Side-chain changes in a nanobody modelled against a Sphingomonas DUF1579 protein

The site on this DUF1579 domain-containing protein from Sphingomonas posed a problem of mixed chemistry. Its strands and loops interspersed nonpolar and aromatic side chains with charged ones, so a binder had to balance burying surface against stripping water from polar groups. All structures and effects described here were computed from models of the interface, and none was measured.

Target sequence: MIRPTLRLALLPAALALAAAAHPPEIEQQLAFLAGDWTMAGKESQYRDNCTWFDDRSFIVCDTTDGRPGGHHSVAVLGWSKADGHFTYQQYDNSGRSRTERCYPNDRKGITCLGSLKTDEGFVETRSHIWPTPTGLGISQDRATNGGAFKEVGRVDYIRRR

Starting nanobody sequence: EVQLVESGGGLVQAGGSLRLSCAASGFTFRYHAMTWYRQAPGKEREWVAAISFSGSTYYADSVKGRFTISRDNSKNTVYLQMNSLKPEDTAVYYCNVNLNEGYGVSLDYWGQGTQVTVSS

The predicted pose of the binder on its target:
């Protein structure tokens, strides 16, 4: 039988629980986003390629609308230690950048909150993303000037072949 | 609320010109590409021209050299100058914007359309 050194080895094992690189729950909460996606009905046009950054700290999405002059963006979704929530950050080919707060939703997905100023007033946005049997469901709601939220769009992602 | 309102359509003789306008509201116009489509009776909607946020222009082969798309960000308006019009240009012309507000959401919005009729 191993003598006193075995007792010292057990103490390091208990302390090793604190050595995890990041909480497994963050990875589990974001894993459904990882994939090479297209939009149902736009398979030849649209791509959203979402991959893990390095050690699975963030999801990075490269989004392309293939129409002439169409949208192209890069986005990062992950946990912000400084802010205490998930954060979505996007940069696009119009030179725009934005940051939104994101929270788990009741469909085992994530919901991101944003805002914008328009000629008609202040608009709050909610973007919902969740896993489906065939891919991802995505919808957005908007509320103008503190009014009721109304869904403005719904799309389905499927995996690219 | 996103709104696109086309105007400037009408009846014109072959070889004539028309200028279409599309007034936009409910989104940040300067960040988005704007597109013109058209639909002739009994046919599918077809892509005509697009202009990027930075002013780069794109045209269907059938209209190159005759149509010019432009934008005025101070007026939230996109234009389609149509010259050397042919009877086959007869259609309802639609303004379109695709809003990508992140998360892969791609939302197309359409105006009500404006009729262009080219007589021979």
């Amino acid at each position: 039988m191993i003598r006193p050194t075995l007792r010292l080895a057990l103490l390091p094992a208990a302390l090793a629980l604190a050595a995890a690189a990041h909480p497994p729950e963050i990875e589990q909460q974001l894993a459904f986003l990882a994939g090479d996606w297209t939009m149902a009905g736009k398979e030849s046009q649209y791509r959203d390629n979402c991959t893990w950054f390095d050690d699975r700290s963030f999801i990075v999405c490269d989004t392309t609308d293939g129409r002439p002059g169409g949208h192209h963006s890069v986005a990062v979704l992950g946990w912000s230690k400084a802010d205490g929530h998930f954060t979505y950050q996007q940069y696009d080919n119009s030179g725009r950048s934005r940051t939104e707060r994101c929270y788990p939703n009741d469909r085992k997905g994530i919901t991101c909150l944003g805002s914008l100023k328009t000629d008609e007033g202040f608009v709050e946005t909610r973007s919902h993303i969740w896993p489906t049997p065939t891919g991802l469901g995505i919808s957005q709601d908007r509320a103008t000037n503190g009014g009721a939220f109304k869904e403005v769009g719904r799309v389905d992602y499927i995996r690219r072949r | 609320e996103v709104q696109l309102v086309e105007s400037g359509g009408g009846l014109v003789q072959a070889g004539g010109s028309l200028r279409l306008s599309c007034a936009a509201s409910g989104f940040t116009f300067r960040y988005h590409a704007m597109t013109w489509y058209r639909q002739a009776p009994g046919k599918e909607r077809e892509w005509v021209a697009a202009i990027s946020f930075s002013g780069s222009t794109y045209y269907a082969d059938s209209v190159k050299g005759r149509f010019t798309i432009s934008r005025d960000n101070s007026k939230n308006t996109v234009y389609l100058q149509m010259n050397s019009l042919k009877p086959e240009d007869t259609a309802v012309y639609y303004c379109n914007v695709n809003l990508n507000e992140g998360y892969g959401v791609s939302l197309d919005y359409w105006g009500q359309g404006t009729q262009v009729t080219v007589s021979s």

Residues were numbered sequentially along each chain, without an antibody numbering scheme. Each round was built on and compared with the reference, the best design up to that point.

Round 1. With G104L in CDR3, the nanobody was expected to be a stronger binder, and this design became the reference. The glycine had offered only backbone hydrogen bonds, to target Tyr46 and Tyr157. Leucine kept the bond to Tyr157 and packed against target Ile129, Ile138 and Tyr157. Covering this nonpolar surface probably outweighed the loss of the Tyr46 bond and of some neighbouring contacts.

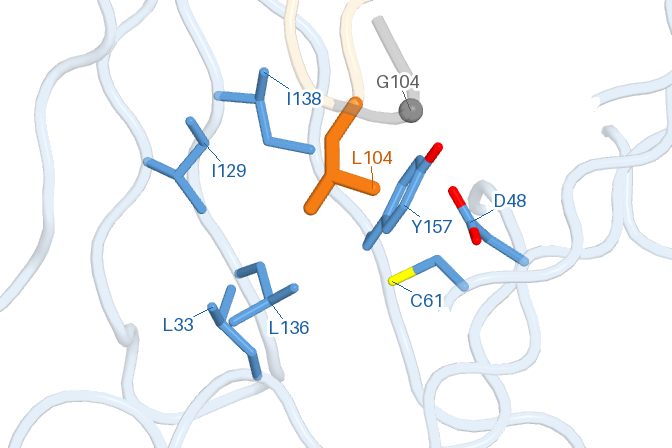
G104L near target Ile129, Ile138 and Tyr157, with the old residue in gray, the new one in orange and target residues in blue. Here and below, any dashes link polar atoms that lie close in one sampled model; the description keeps to bonds found in a majority of the models.

Round 2. The CDR1 mutation Y31N was expected to give a weaker binder and was dropped. Tyrosine had rested against target Ser94 and Arg96, whereas asparagine found no lasting partner. The shorter amide presumably could not replace the broad ring as a surface for the arginine to lie against.

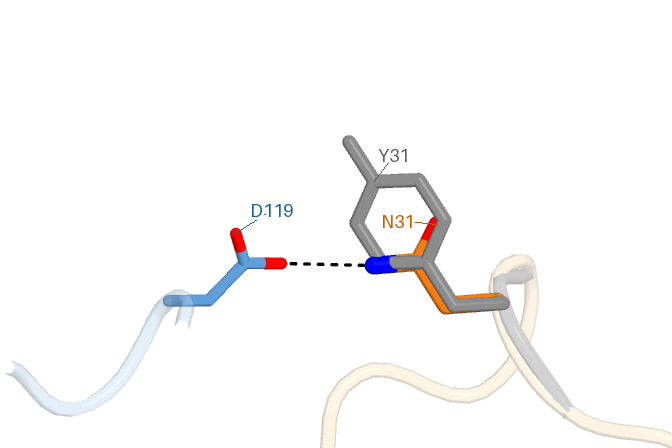
Y31N near target Asp119, with the old binder superimposed on the new pose.

Round 3. T28I, also in CDR1, yielded what was expected to be a weaker binder, so threonine stayed. Its hydroxyl had hydrogen-bonded to the backbone of target Lys117. Isoleucine lay against target Lys117 and Thr118 but could not form that bond, suggesting that a polar group suited this loop better than extra hydrocarbon.

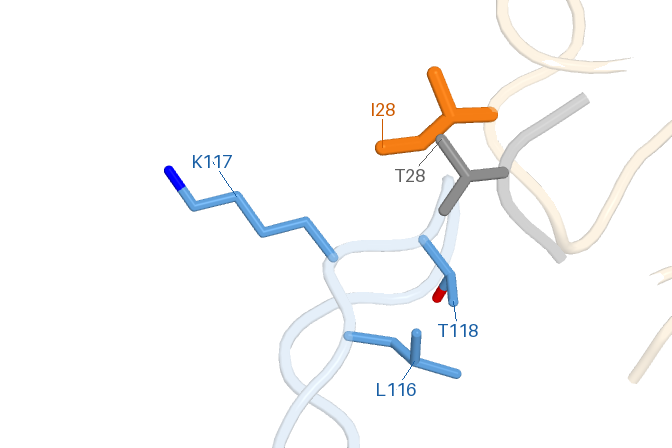
T28I beside target Leu116, Lys117 and Thr118.

Round 4. The design carrying Y103I in CDR3 was expected to be a stronger binder and replaced the reference. Tyrosine had contacted target Leu33, Leu77, Tyr88, Ile110, Cys112 and Ile129, of which isoleucine retained Tyr88 and Cys112. The contacts alone did not explain the gain. A compact side chain with no hydroxyl to bury may have sat more comfortably in this largely nonpolar pocket.

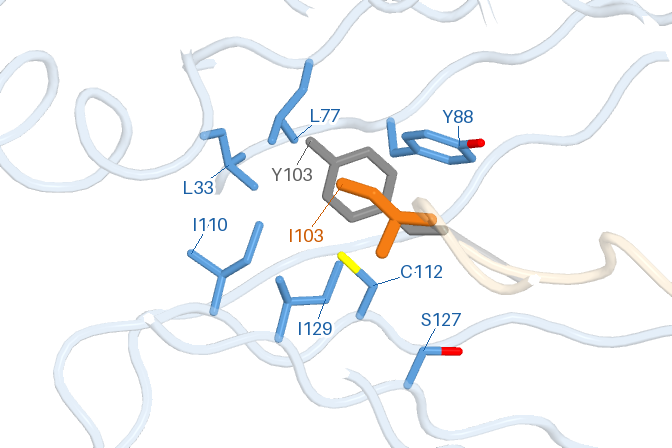
Y103I among target Leu33, Leu77, Tyr88, Ile110, Cys112 and Ile129.

Round 5. A33P and T35H in CDR1, together with N100Q in CDR3, left the expected binding strength about the same, and the set was not kept. Proline lay along target Gly69, Gly70 and His71, where alanine had only grazed Gly69. Histidine hydrogen-bonded to target Arg67, while threonine had lacked a steady partner. Glutamine kept the asparagine's contact with target His71 and reached Thr63, Ser73 and Gln90. The richer interface brought no evident advantage.

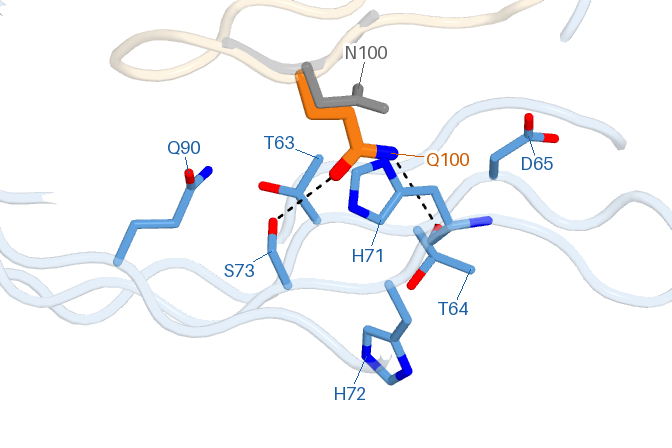
N100Q near target Thr63, His71, Ser73 and Gln90.

Round 6. N100Q alone was expected to be neither a stronger nor a weaker binder, and the reference stood. The longer amide again packed against target Thr63 and His71, with hydrogen bonds to Ser73 and the His71 backbone, while its own backbone bonded to target Gln90. Binder Asp108 lost its salt bridge to target Lys42. The new bonds may have merely replaced bonds to water.

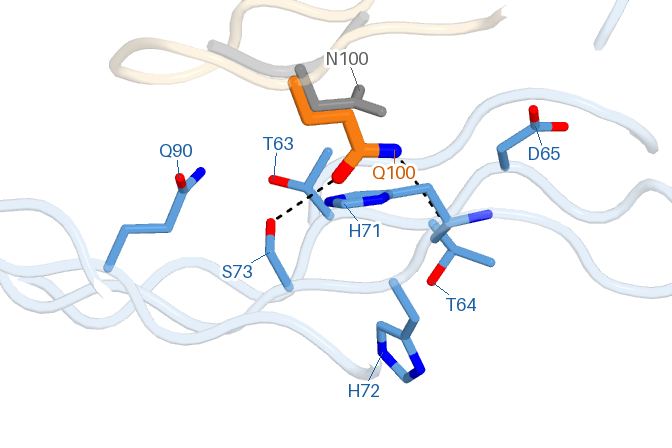
N100Q alone, with target Thr63, His71, Ser73 and Gln90.

Round 7. T35H by itself made no appreciable difference to expected binding and was set aside. Histidine reached target Arg67, which threonine had not, but without the hydrogen bond seen in round 5. Simply touching this flexible, charged side chain appeared to be worth little.

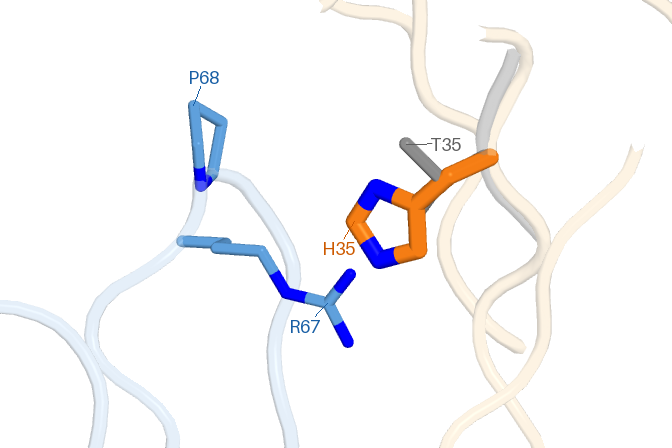
T35H beside target Arg67 and Pro68.

Round 8. A much weaker binder was expected from E101L in CDR3, which was discarded. Glutamate had formed salt bridges with target Arg96 and Arg142. Leucine kept the backbone hydrogen bond to target Gln140 and packed against Gln140 and Arg142, but it left the arginines without that counter-charge. This was the likely cause, and new hydrogen bonds from binder Asn100 did not compensate.

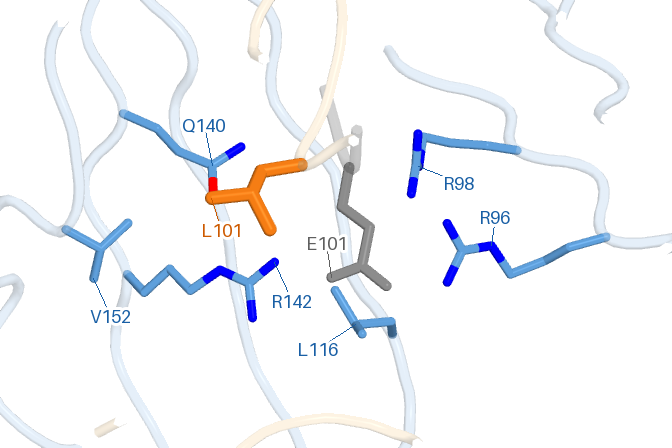
E101L among target Arg96, Arg98, Gln140 and Arg142.

Round 9. Combining A33P in CDR1, F53T in CDR2 and Y109M in CDR3 produced a design expected to be a stronger binder, and all were carried into the new reference. Proline covered target Gly69 and Gly70 more fully than alanine had. Threonine kept the phenylalanine's contact with target Ser94 but not Asn93, and methionine settled against target Val152, which tyrosine had scarcely reached. Binder Thr28 also switched its hydrogen bond from target Lys117 to Arg96. Closer nonpolar packing may have helped, but no single mutation could be credited.

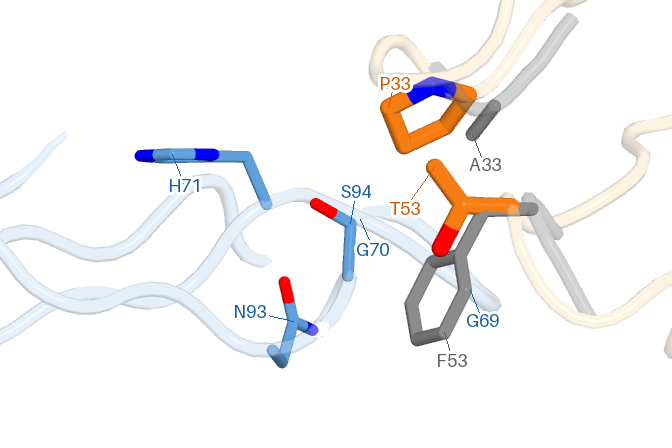
F53T and A33P near target Gly69, Gly70, Asn93 and Ser94.

Round 10. After D108L in CDR3, the design was expected to bind about as well as the reference, which was retained. Aspartate had formed salt bridges with target Lys42 and Arg67 and a hydrogen bond with Tyr46. Leucine instead packed against Lys42 and Tyr46. Nonpolar contact apparently made up for these charge pairs, unlike those at binder position 101.

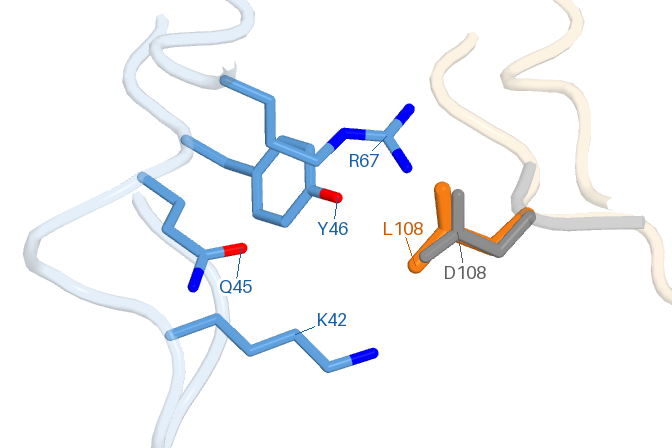
D108L near target Lys42, Tyr46 and Arg67.

Round 11. Expected binding was essentially unchanged by N96V, at the base of CDR3, and the mutation was not adopted. The asparagine's hydrogen bond to target Arg67 disappeared, and valine made no persistent target contact. That bond therefore seemed dispensable, although contacts also shifted elsewhere.

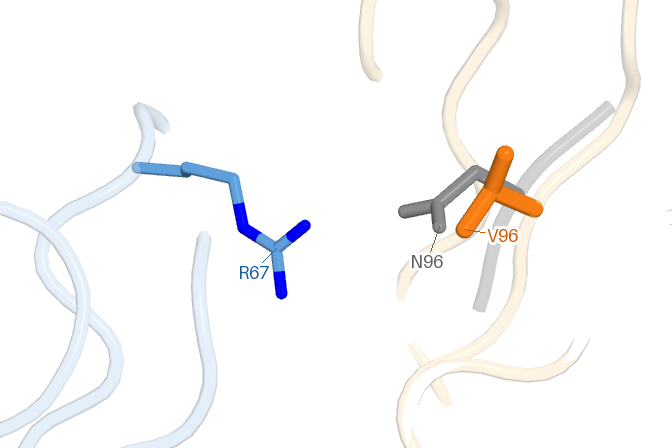
N96V beside target Arg67.

Round 12. L104Y in CDR3 was expected to be a binder of similar strength, so leucine remained. Leucine had by then packed against target Asp48, Cys50, Ile129 and Tyr157. Tyrosine gave up Asp48, extended to target Leu33, Cys61 and Leu136, and hydrogen-bonded to the Leu33 backbone. Meanwhile, binder Asn98 and Asp108 lost their bonds to target Tyr46. The pocket seemed to accept either bulky side chain, with no net reward for deeper filling.

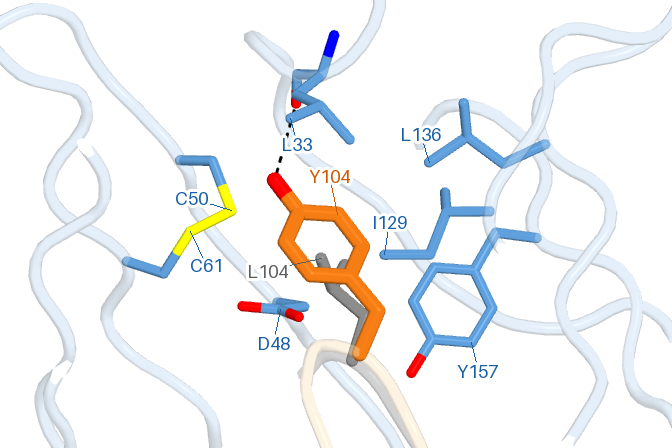
L104Y among target Leu33, Cys50, Cys61, Ile129, Leu136 and Tyr157.

Round 13. The CDR1 mutation F27Y was expected to be neutral for binding and was not kept. Both rings only brushed target Thr118, Asp119 and Arg142, and the added hydroxyl gained no partner.

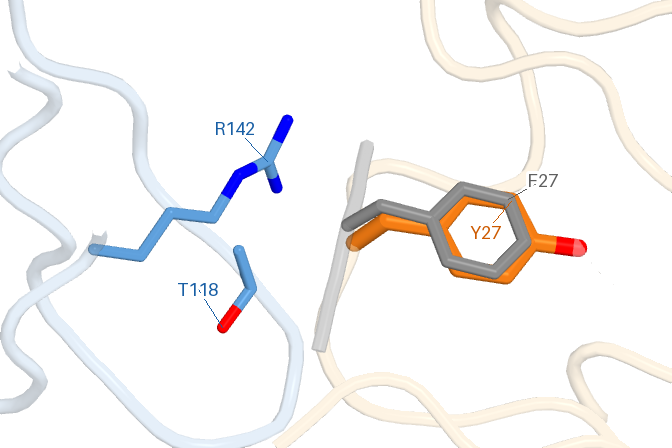
F27Y near target Thr118 and Arg142.

Round 14. No clear change in binding was expected from G26S in CDR1, and glycine was retained. Serine preserved the backbone hydrogen bonds to target Asp119 and Arg142 and added a bond to target Glu120, while binder Glu1 lost its own bond to Glu120. The exchange probably came out even.

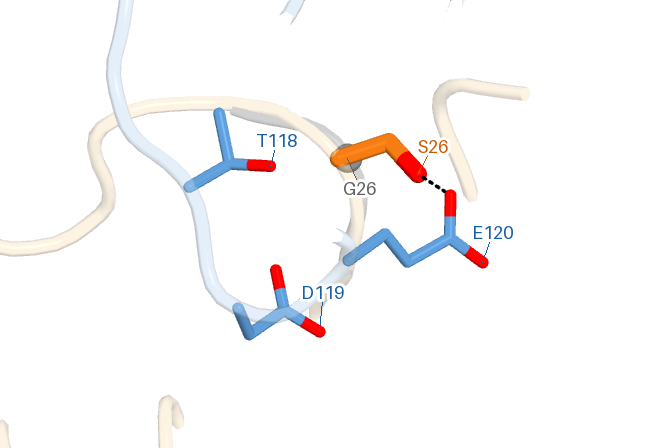
G26S beside target Thr118, Asp119 and Glu120.

Round 15. With H32Q in CDR1, T53H in CDR2 and E101W in CDR3, the nanobody was expected to be a far weaker binder, and the set was rejected. The first two mutations preserved, respectively, a marginal contact with target Arg96 and packing against target Ser94. Tryptophan lay against target Leu116 and Arg142 but forfeited the glutamate's salt bridges to Arg96 and Arg142. Round 8 made the lost charge the leading suspect, although E101W was not tested alone.

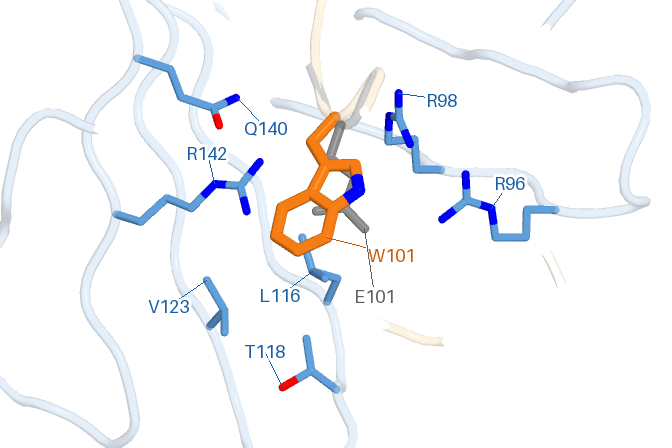
E101W among target Arg96, Arg98, Leu116, Gln140 and Arg142.

Round 16. S106R in CDR3 was expected to bind comparably to the reference and was not adopted. Serine had made only glancing contacts. Arginine packed against target Met39, Tyr46 and Tyr157, formed a salt bridge with Asp48, and hydrogen-bonded to Tyr157 and the Thr64 backbone. The cost of desolvating it, along with the lost salt bridge from binder Asp108 to target Arg67, may have cancelled these gains.

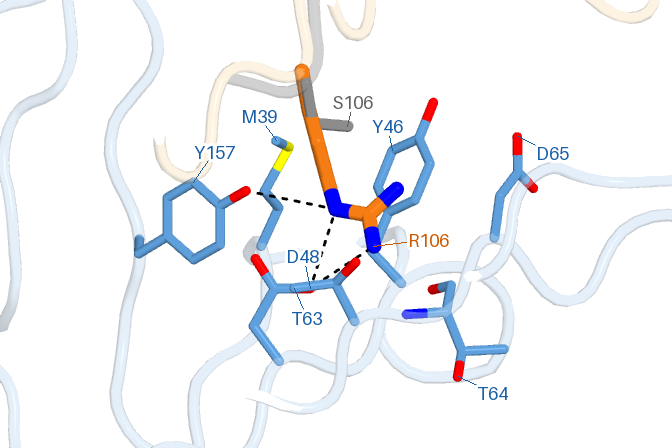
S106R among target Met39, Tyr46, Asp48, Thr64 and Tyr157.

The best design overall was the reference from round 9, carrying A33P, F53T, Y103I, G104L and Y109M. It was expected to be a much stronger binder than the starting nanobody, and its interface was predicted with confidence.

Final nanobody sequence: EVQLVESGGGLVQAGGSLRLSCAASGFTFRYHPMTWYRQAPGKEREWVAAISTSGSTYYADSVKGRFTISRDNSKNTVYLQMNSLKPEDTAVYYCNVNLNEGILVSLDMWGQGTQVTVSS

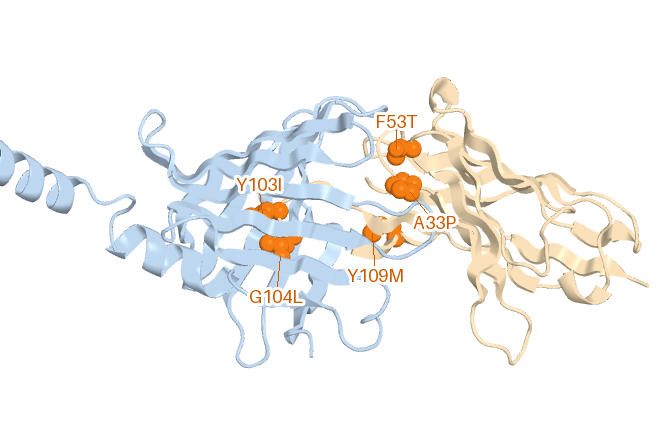
The whole final complex, with the target in pale blue, the binder in pale orange and side chains that differ from the start as orange spheres.

The predictions favored a CDR3 that placed a negative charge beside a nonpolar anchor. Binder position 101 called for glutamate, facing target Arg96 and Arg142. Position 103 favored isoleucine over tyrosine, ending up among target Leu77, Tyr88, Cys112 and Ile129. Position 104 favored a substantial hydrophobic side chain, leucine or tyrosine, against target Ile129 and Tyr157. In CDR1, the models preferred a hydroxyl at position 28 and an aromatic ring at position 31, while binder Pro33, Thr53 and Met109 were supported only as a group. The changes to avoid were removing the charge at position 101, making position 28 nonpolar and trading the ring at position 31 for a small amide. Adding polar contacts elsewhere brought no predicted benefit in itself.